The target is a restriction endonuclease domain-containing protein from Cyanophyceae.

Target sequence: MPSLETSLPPDWVFIETWVDATSRIPYVLMVVADQKGNYKIYDPKENYKSILESNRYEDVEEFLLEDEYDLVGKRFSDQVLTPPQLAA

Starting antibody Fv, numbered sequentially along each chain: VH: QVQLQESGPGLVKPSETLSLTCTVSGYKNVSFFDINWIRQPFGKGLEWMGYIDYKGETYFNPSLKNRVTISRDTSKNQFSLKLSSVTAADTAVYYCARLRGLTQLAYWGQGTTVTVSS VL: DIQMTQSPSSLSASVGDRVTITCRASQDISDKLNWYQQKPGKAPKLLIYYADELQSGVPSRFSGSGSGTDYTFTISSLQPEDIATYFCQQGDSYPWTFGGGTKLEIK

Here is the predicted structure of the unmutated complex.
């Protein structure tokens, strides 16, 4: 098996999951923050089309809360990963 | 809470331009909203007229034969509809509606009636 | 343009009845079908989006189903406040189009 290299996309900093659980099938949206300080709301069910973009996180948060979405789970943050060093 | 309110003249003469304003209240920055215009002629169904999205880009129903213009002035929390060369067939209740997500017309104004008559 | 054929155009039912309304799209709309309730003198109110998702605050007696071209709206137990005209609408392709409506009355 070839060595595994973990590389995170360099253009994002964190991801959040937001859910509308008002029906039996929750509707899920994804917030992505990039390294340039932009925040986008994506709709995975619509082939990741963008709903909104802003350079201020509070704009995204207020927009989602107005539409009755809630943040679910922890924010997933991009971190620089050092691959494990294998014994020679 | 977000509210939408349509306004404009209730009576418009044939061949003139119908102009309506949708005023949005209860939100800090309405430039993030996608606003659609829908009309309902009396005794008939609903007709989607077009939208303006949060980037300011527009699309209009081709059935209106390029008579429609949609614009916005977000510094005034206002969105505008113009329909040129009106006839009696344009008599209807006109609604503005905000999209929720990409497809959901979830937030509607109360509607405003426009009558086209001499 | 995608044509939406809604049936029946009118319907009379008793309180407690199960009510079913159908919409057929002229082509596959990938479940991008919404249902609205409109009471006299009022704006339409969204009830169901994406074929089967219930909008916030909508009672659970309302439901939607279907796929492809054929979609169904159901009221499981009709209440007096459900007297209205109901519309379907496809959100798959511009221009967005609505069904002709179903006027629902209580016997």
């Amino acid at each position: 098996m070839p060595s595994l290299e973990t590389s995170l996309p360099p253009d994002w900093v964190f991801i959040e999951t937001w859910v509308d659980a008002t029906s039996r099938i929750p509707y899920v949206l994804m917030v992505v923050a990039d390294q340039k300080g932009n925040y986008k709301i994506y709709d995975p069910k619509e082939n990741y089309k963008s709903i909104l973009e802003s350079n201020r996180y509070e704009d995204v948060e207020e927009f989602l809360l107005e539409d009755e979405y809630d943040l679910v789970g922890k924010r997933f943050s991009d971190q620089v990963l050092t691959p494990p060093q294998l014994a020679a | 809470q977000v509210q939408l309110q349509e306004s404009g003249p209730g009576l418009v003469k044939p061949s003139e331009t119908l102009s309506l304003t949708c005023t949005v209240s209860g939100y800090k920055n309405v430039s993030f909203f996608d606003i659609n215009w829908i009309r309902q002629p009396f005794g008939k169904g609903l007709e989607w007229m077009g939208y303006i999205d949060y980037k300011g880009e527009t699309y209009f129903n081709p059935s209106l034969k390029n008579r429609v213009t949609i614009s916005r002035d977000t510094s005034k929390n206002q969105f505008s509809l113009k329909l040129s060369s009106v006839t009696a067939a344009d008599t209807a209740v006109y609604y503005c509606a905000r999209l929720r997500g990409l497809t959901q017309l979830a937030y509607w104004g109360q509607g405003t009636t426009v009558t086209v008559s001499s | 343009d995608i044509q939406m054929t809604q049936s029946p155009s009118s319907l009379s039912a008793s309180v407690g009845d199960r009510v079913t309304i159908t919409c057929r799209a002229s082509q596959d709309i990938s479940d991008k079908l919404n249902w609205y309730q409109q009471k006299p003198g009022k704006a339409p109110k969204l009830l169901i989006y994406y074929a089967d998702e219930l909008q916030s605050g909508v009672p659970s007696r309302f439901s939607g189903s279907g796929s492809g071209t054929d979609y169904t709206f159901t009221i499981s137990s009709l209440q007096p406040e459900d007297i209205a005209t109901y519309f379907c609408q496809q959100g798959d392709s511009y221009p967005w189009t609505f069904g002709g409506g179903t006027k629902l009355e209580i016997k």

All the structures and binding effects you'll see were computed, not measured, and could be mistaken.

## Design 1: heavy R100Y

We began in CDR-H3 with heavy R100Y. Arg100 formed a salt bridge with target Asp20, hydrogen-bonded to the backbone of Asp67, and lay against Asp67 and Tyr69.

The variant was predicted to bind far less tightly than the starting design, our reference. It yielded no reliable pose, but a neutral ring is probably a poor substitute for a positive charge between acidic residues.

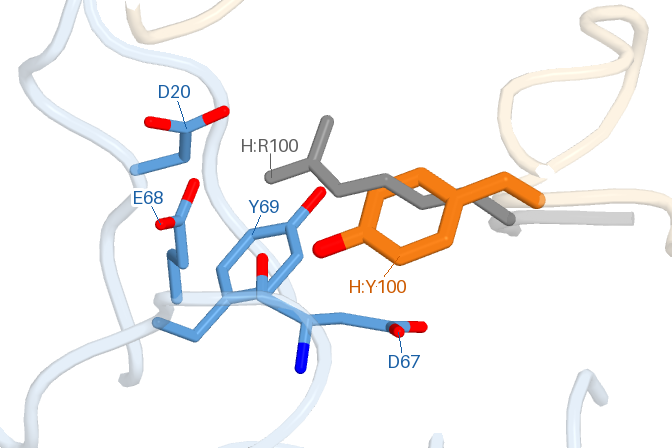
Heavy R100Y laid onto the reference pose near target Asp20, Asp67 and Tyr69, with the old side chain gray, the new one orange and the target's residues blue. Each close-up shows one of several predicted models, with close polar atoms joined by dashes; only those that persist from model to model count as bonds in the text.

## Design 2: light Y50V

Over in CDR-L2, light Y50V replaced a tyrosine that rested on target Tyr27 and Lys45.

According to the prediction, this made the binder much worse at holding the target. The complex could not be placed with confidence; presumably valine was too short to cover the surface the ring had reached.

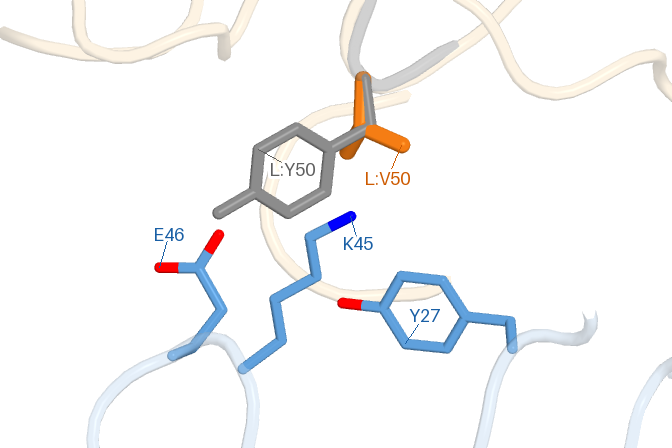
Light Y50V laid onto the reference pose beside target Tyr27, Lys45 and Glu46.

## Design 3: heavy F32Y

Heavy F32Y added a hydroxyl to a CDR-H1 ring nestled against target Leu52, Ser54, Asp59 and Phe63.

With that edit, predicted affinity fell sharply, and no trustworthy pose emerged. My guess is that this partly hydrophobic spot had no room for a longer, more polar side chain.

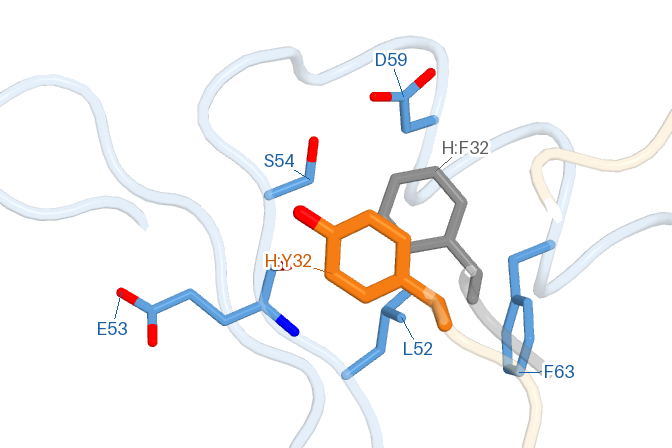
Heavy F32Y laid onto the reference pose among target Leu52, Ser54, Asp59 and Phe63.

## Design 4: heavy G101W

Back in CDR-H3, heavy G101W put the largest side chain where there had been none. Gly101 only grazed target Ile51 and Asp67.

This variant was expected to bind much more weakly than the reference. Its placement was uncertain. Tryptophan may have crowded the interface, or the loop may have needed glycine's flexibility.

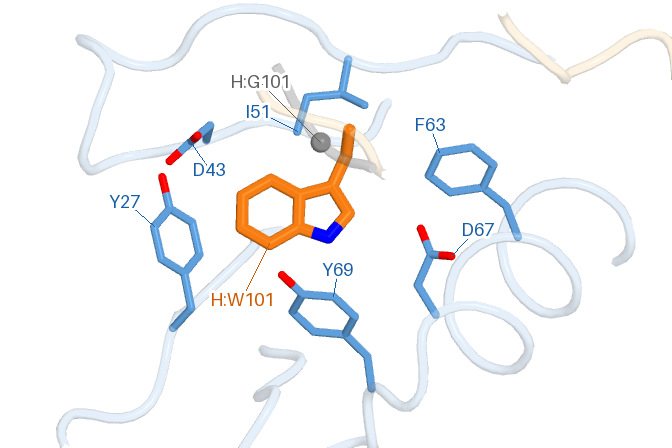
Heavy G101W with target residues including Ile51, Phe63 and Asp67.

## Design 5: heavy F33V and light K32N

Here we had heavy F33V together with light K32N. Heavy Phe33, in CDR-H1, leaned on target Phe63. Light Lys32, in CDR-L1, made a salt bridge with target Glu46, although it also sat near the like-charged Lys49.

The prediction had the pair holding the target far less well, without a dependable pose. Losing either the aromatic contact or the charge pair could explain that, and we can't separate them.

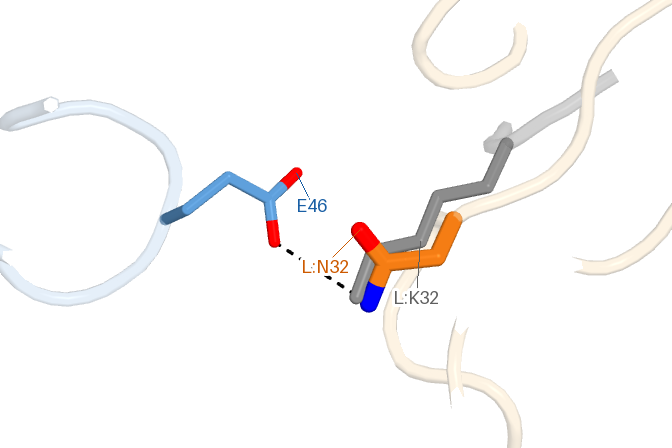
Light K32N next to target Glu46.

## Design 6: heavy F33L and Y54V

Heavy F33L came paired with heavy Y54V in CDR-H2. The old rings lay against target Phe63 and Leu52, respectively.

Computed affinity dropped steeply, and the binding arrangement was left unresolved. Both replacements were hydrophobic but smaller, so perhaps they covered this nonpolar patch too thinly. Neither was tested alone.

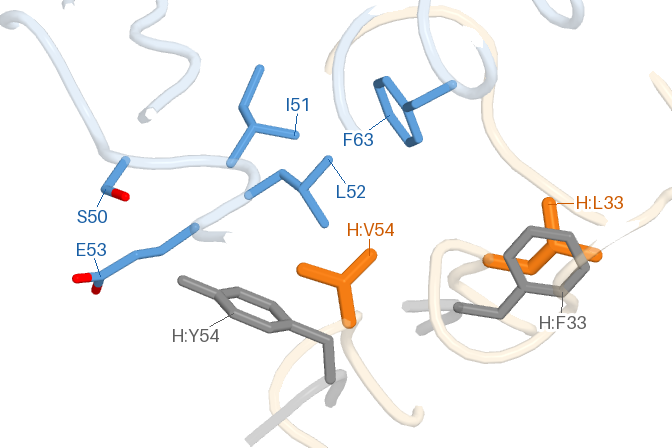
Heavy F33L and Y54V near target Ile51, Leu52, Glu53 and Phe63.

## Design 7: heavy F32V

Heavy F32V returned to the phenylalanine lying against target Leu52, Ser54, Asp59 and Phe63, this time shrinking it.

The variant was predicted to bind more tightly, and it became the reference. Val32 gave up Ser54 but kept the other partners. Nearby, heavy Asn29 gained a hydrogen bond to target Asp59 and heavy Tyr27 settled against Glu62, while heavy Lys28 lost its salt bridge to Glu62. Taken with the tyrosine result, this suggests a tight site where a compact hydrophobic residue let the loop sit better.

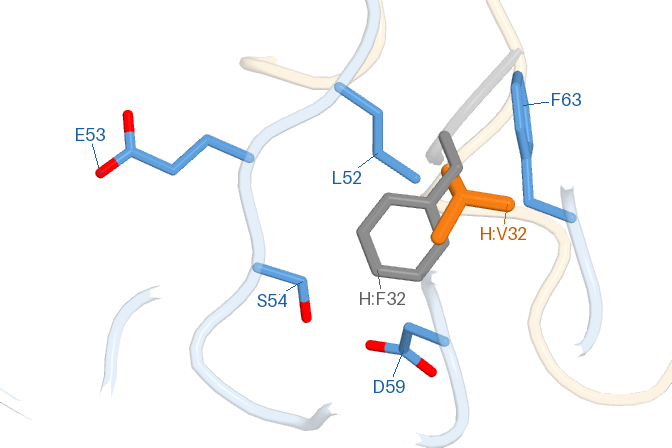
Heavy F32V among target Leu52, Ser54, Asp59 and Phe63.

## Design 8: heavy R100Y and light Y50I

With valine carried forward, heavy R100Y was combined with light Y50I. Heavy Arg100 still engaged target Asp20, Asp67 and Tyr69, and light Tyr50 now rested on target Lys45 and Glu46.

By the prediction, the binder became far worse at holding the target, with no credible pose. R100Y had been very costly by itself, so we learned little about the isoleucine.

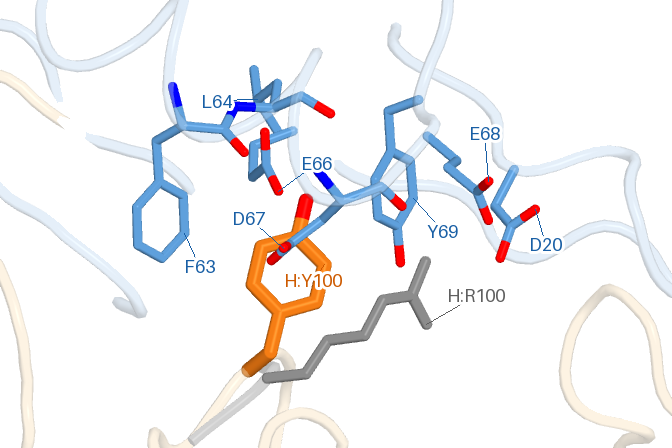
Heavy R100Y laid onto the reference pose near target Asp20, Asp67 and Tyr69.

## Design 9: heavy Y107N

At the end of CDR-H3, heavy Y107N replaced a tyrosine that hydrogen-bonded to target Asp67.

Predicted affinity held about steady, and the reference stayed. Asn107 made no lasting contact with the target. However, heavy Arg100 gained a salt bridge to Asp67, the backbone of heavy Val2 bonded to Glu66, and heavy Tyr27 bonded to the backbone of Glu62. Those gains may have offset the loss.

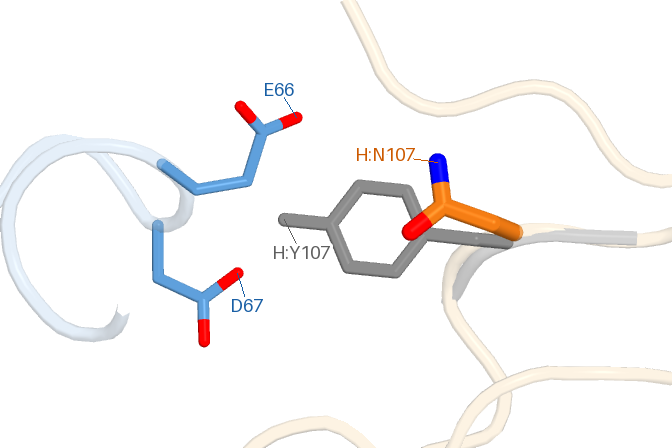
Heavy Y107N beside target Glu66 and Asp67.

## Design 10: heavy Y27D

Now consider heavy Y27D, in CDR-H1. This tyrosine lay along a target helix, against Glu62 and Glu66, and hydrogen-bonded to the backbone of Phe63.

The variant was expected to bind far less tightly than the reference, and its pose was unreliable. Aspartate probably both shortened the reach and brought a negative charge up to an already acidic helix.

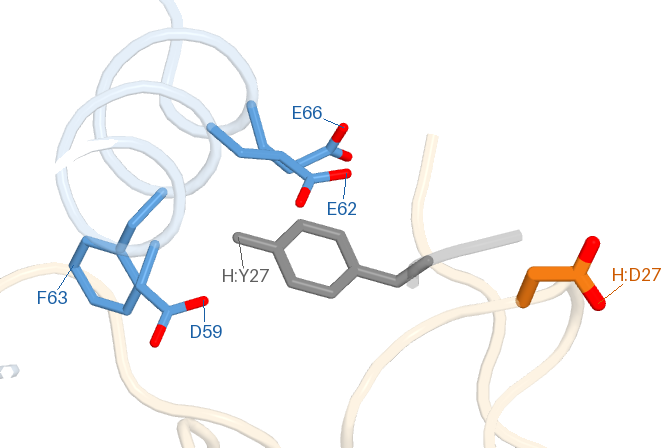
Heavy Y27D laid onto the reference pose by target Asp59, Glu62, Phe63 and Glu66.

## Design 11: heavy Y27R

Heavy Y27R offered the opposite charge in place of the same contacts with target Glu62, Phe63 and Glu66.

According to the prediction, it left the binder much worse at holding the target. No convincing pose was found. Evidently a complementary charge was not enough, perhaps because the ring's shape mattered more.

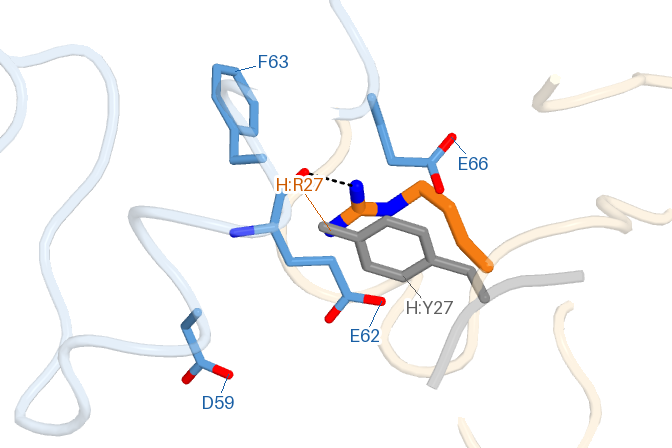
Heavy Y27R facing target Asp59, Glu62, Phe63 and Glu66.

## Design 12: heavy Y27I

Heavy Y27I swapped that tyrosine, with its packing on the target's glutamates and its bond to the Phe63 backbone, for a branched hydrocarbon.

Modelled affinity fell, though less drastically. Ile27 touched only Glu62. Heavy Val2 gained a backbone hydrogen bond to target Glu66, and heavy Asn29 packed against Asp59, but these apparently could not make up for the missing ring and hydroxyl.

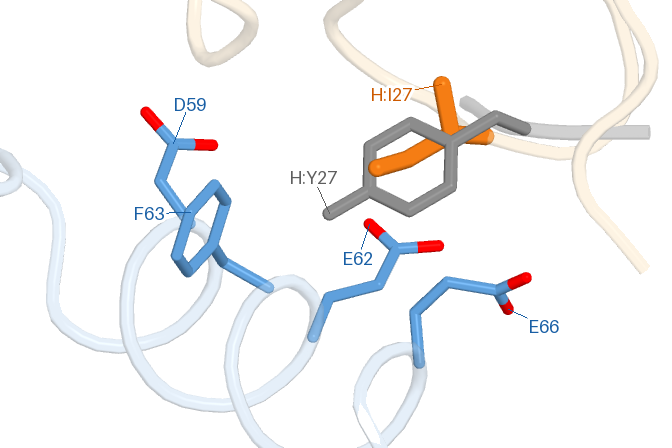
Heavy Y27I alongside target Asp59, Glu62, Phe63 and Glu66.

## Design 13: light L54Y

Let's cross to CDR-L2 for light L54Y. The leucine there merely brushed Ser23, in a target loop.

This variant was predicted to bind more tightly and became the new reference. Light Tyr54 lay against target Arg24, and the backbone of light Pro59 gained a hydrogen bond to that arginine. Farther off, heavy Lys28 recovered its salt bridge with target Glu62, and heavy Tyr27 bonded to that residue's backbone. The larger ring probably extended the interface onto a loop that had been underused.

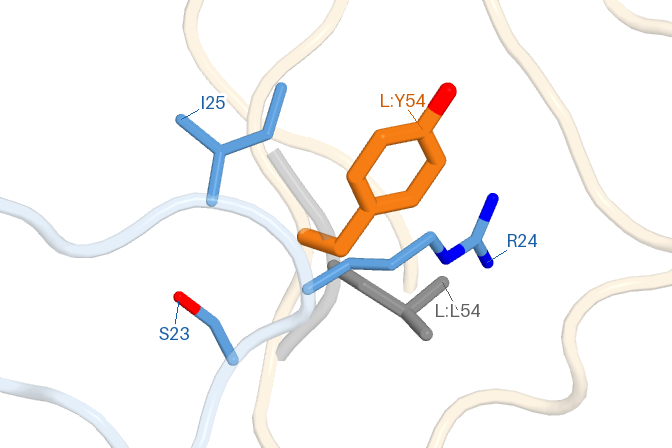
Light L54Y beside target Ser23, Arg24 and Ile25.

## Design 14: heavy R98S

On that background, heavy R98S removed a CDR-H3 arginine that formed a salt bridge with target Asp67.

The prediction made the binder far worse at holding the target, and gave no secure pose. Serine has neither the charge nor the length to replace that bridge, which is the likely explanation.

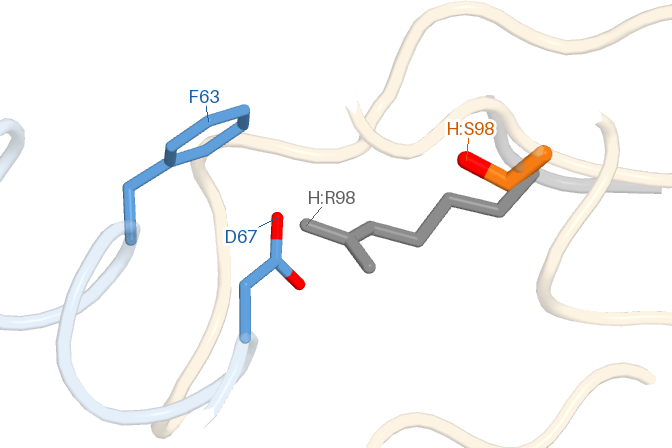
Heavy R98S laid onto the reference pose near target Phe63 and Asp67.

## Design 15: heavy Y27R

Heavy Y27R appeared again, now alongside light Tyr54. In this reference, heavy Tyr27 bonded to the backbones of target Glu62 and Phe63 and lay against Glu62 and Glu66.

Predicted affinity fell, by a smaller margin than before, and the reference stood. Arg27 packed on Glu62 and bonded to the backbones of Asp59 and Glu62, but formed no salt bridge and left Phe63 and Glu66 behind. Heavy Lys28 lost its bridge to Glu62, while light Tyr54 picked up target Ile25. Again, tyrosine seemed the better fit along this helix.

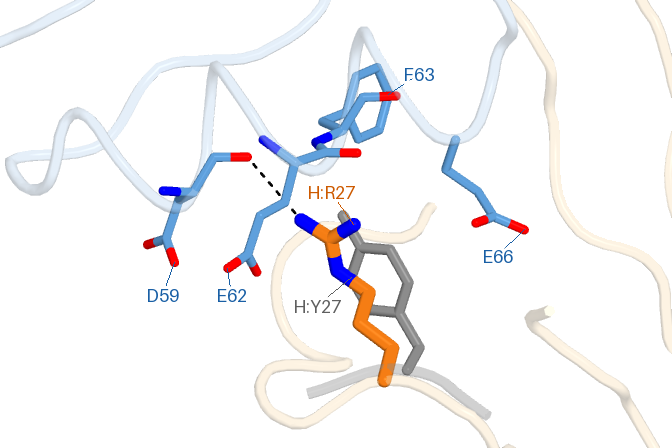
Heavy Y27R against target Asp59, Glu62, Phe63 and Glu66.

## Design 16: light Y49F

Light Y49F took the hydroxyl off a framework tyrosine that rested on the target's own Tyr27, in a strand.

The variant was expected to bind about as well as the reference, and was not adopted. Phe49 kept that contact, and light Tyr54 gained one with target Ile25. The ring, it seems, was doing the work in this background.

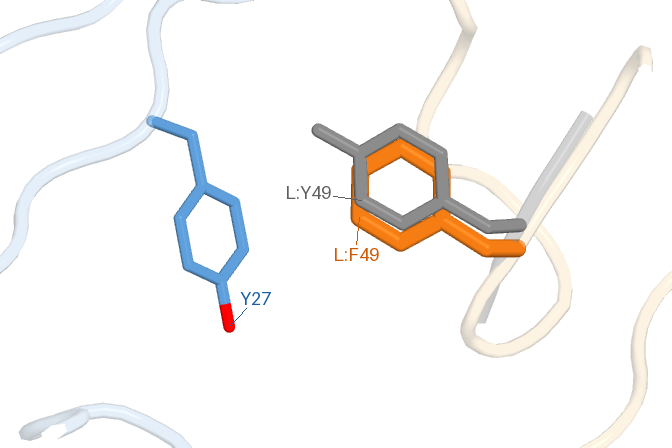
Light Y49F against target Tyr27.

## Design 17: light Y49F and E53Y

Light Y49F was then joined by light E53Y in CDR-L2. Both old residues touched target Tyr27, and Glu53 also made a salt bridge with target Lys45.

According to the prediction, the pair made the binder better at holding the target, and both edits were kept. Phe49 stayed on Tyr27, while Tyr53 spread across Ile25, Tyr27 and Lys45. Light Tyr50 gained packing on target Lys45 and a hydrogen bond to Glu46, and light Tyr54 reached Ile25. Since Y49F alone had changed little, E53Y probably drove the gain, at least in this pairing. Broad ring contact appears to have outweighed the salt bridge.

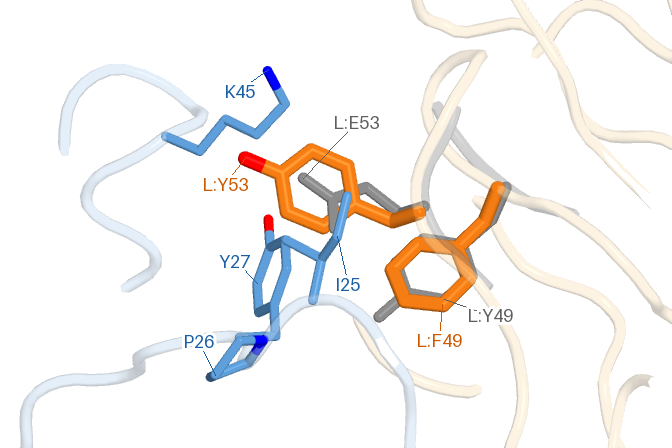
Light Y49F and E53Y by target Ile25, Pro26, Tyr27 and Lys45.

## What this target wants

That made design 17 the best overall. It carried heavy F32V and light Y49F, E53Y and L54Y, and was predicted to bind far better than the start, with a confidently modelled interface.

Its sequence was: VH: QVQLQESGPGLVKPSETLSLTCTVSGYKNVSVFDINWIRQPFGKGLEWMGYIDYKGETYFNPSLKNRVTISRDTSKNQFSLKLSSVTAADTAVYYCARLRGLTQLAYWGQGTTVTVSS VL: DIQMTQSPSSLSASVGDRVTITCRASQDISDKLNWYQQKPGKAPKLLIFYADYYQSGVPSRFSGSGSGTDYTFTISSLQPEDIATYFCQQGDSYPWTFGGGTKLEIK

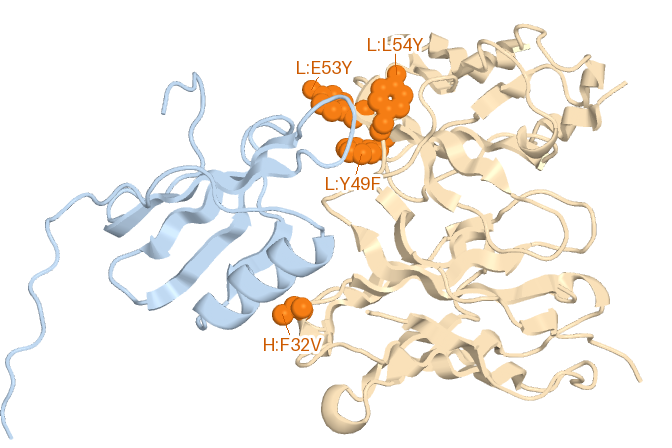
The whole final complex, with the target pale blue, the binder pale orange and the side chains that differ from the start as orange spheres.

So what did the predictions favor? Facing the target's acidic Asp67 and Asp20, they favored arginines at heavy 98 and 100. Along the helix bearing Glu62, Phe63 and Glu66, they preferred tyrosine at heavy 27 to aspartate, isoleucine or arginine. Against target Leu52 and Phe63, they favored compact valine at heavy 32. Heavy Phe33, heavy Tyr54 and light Lys32 also look worth keeping, although they were changed only in paired edits.

On the light chain, they favored aromatic rings across target Arg24, Ile25, Tyr27 and Lys45: tyrosines at 50, 53 and 54, and a ring at 49. The hydroxyl at light 49 and the tyrosine at heavy 107 appeared dispensable.

They argued against removing either arginine, adding bulk at heavy 32 or Gly101, shrinking light Tyr50, and assuming that an opposite charge will beat a well-fitted ring.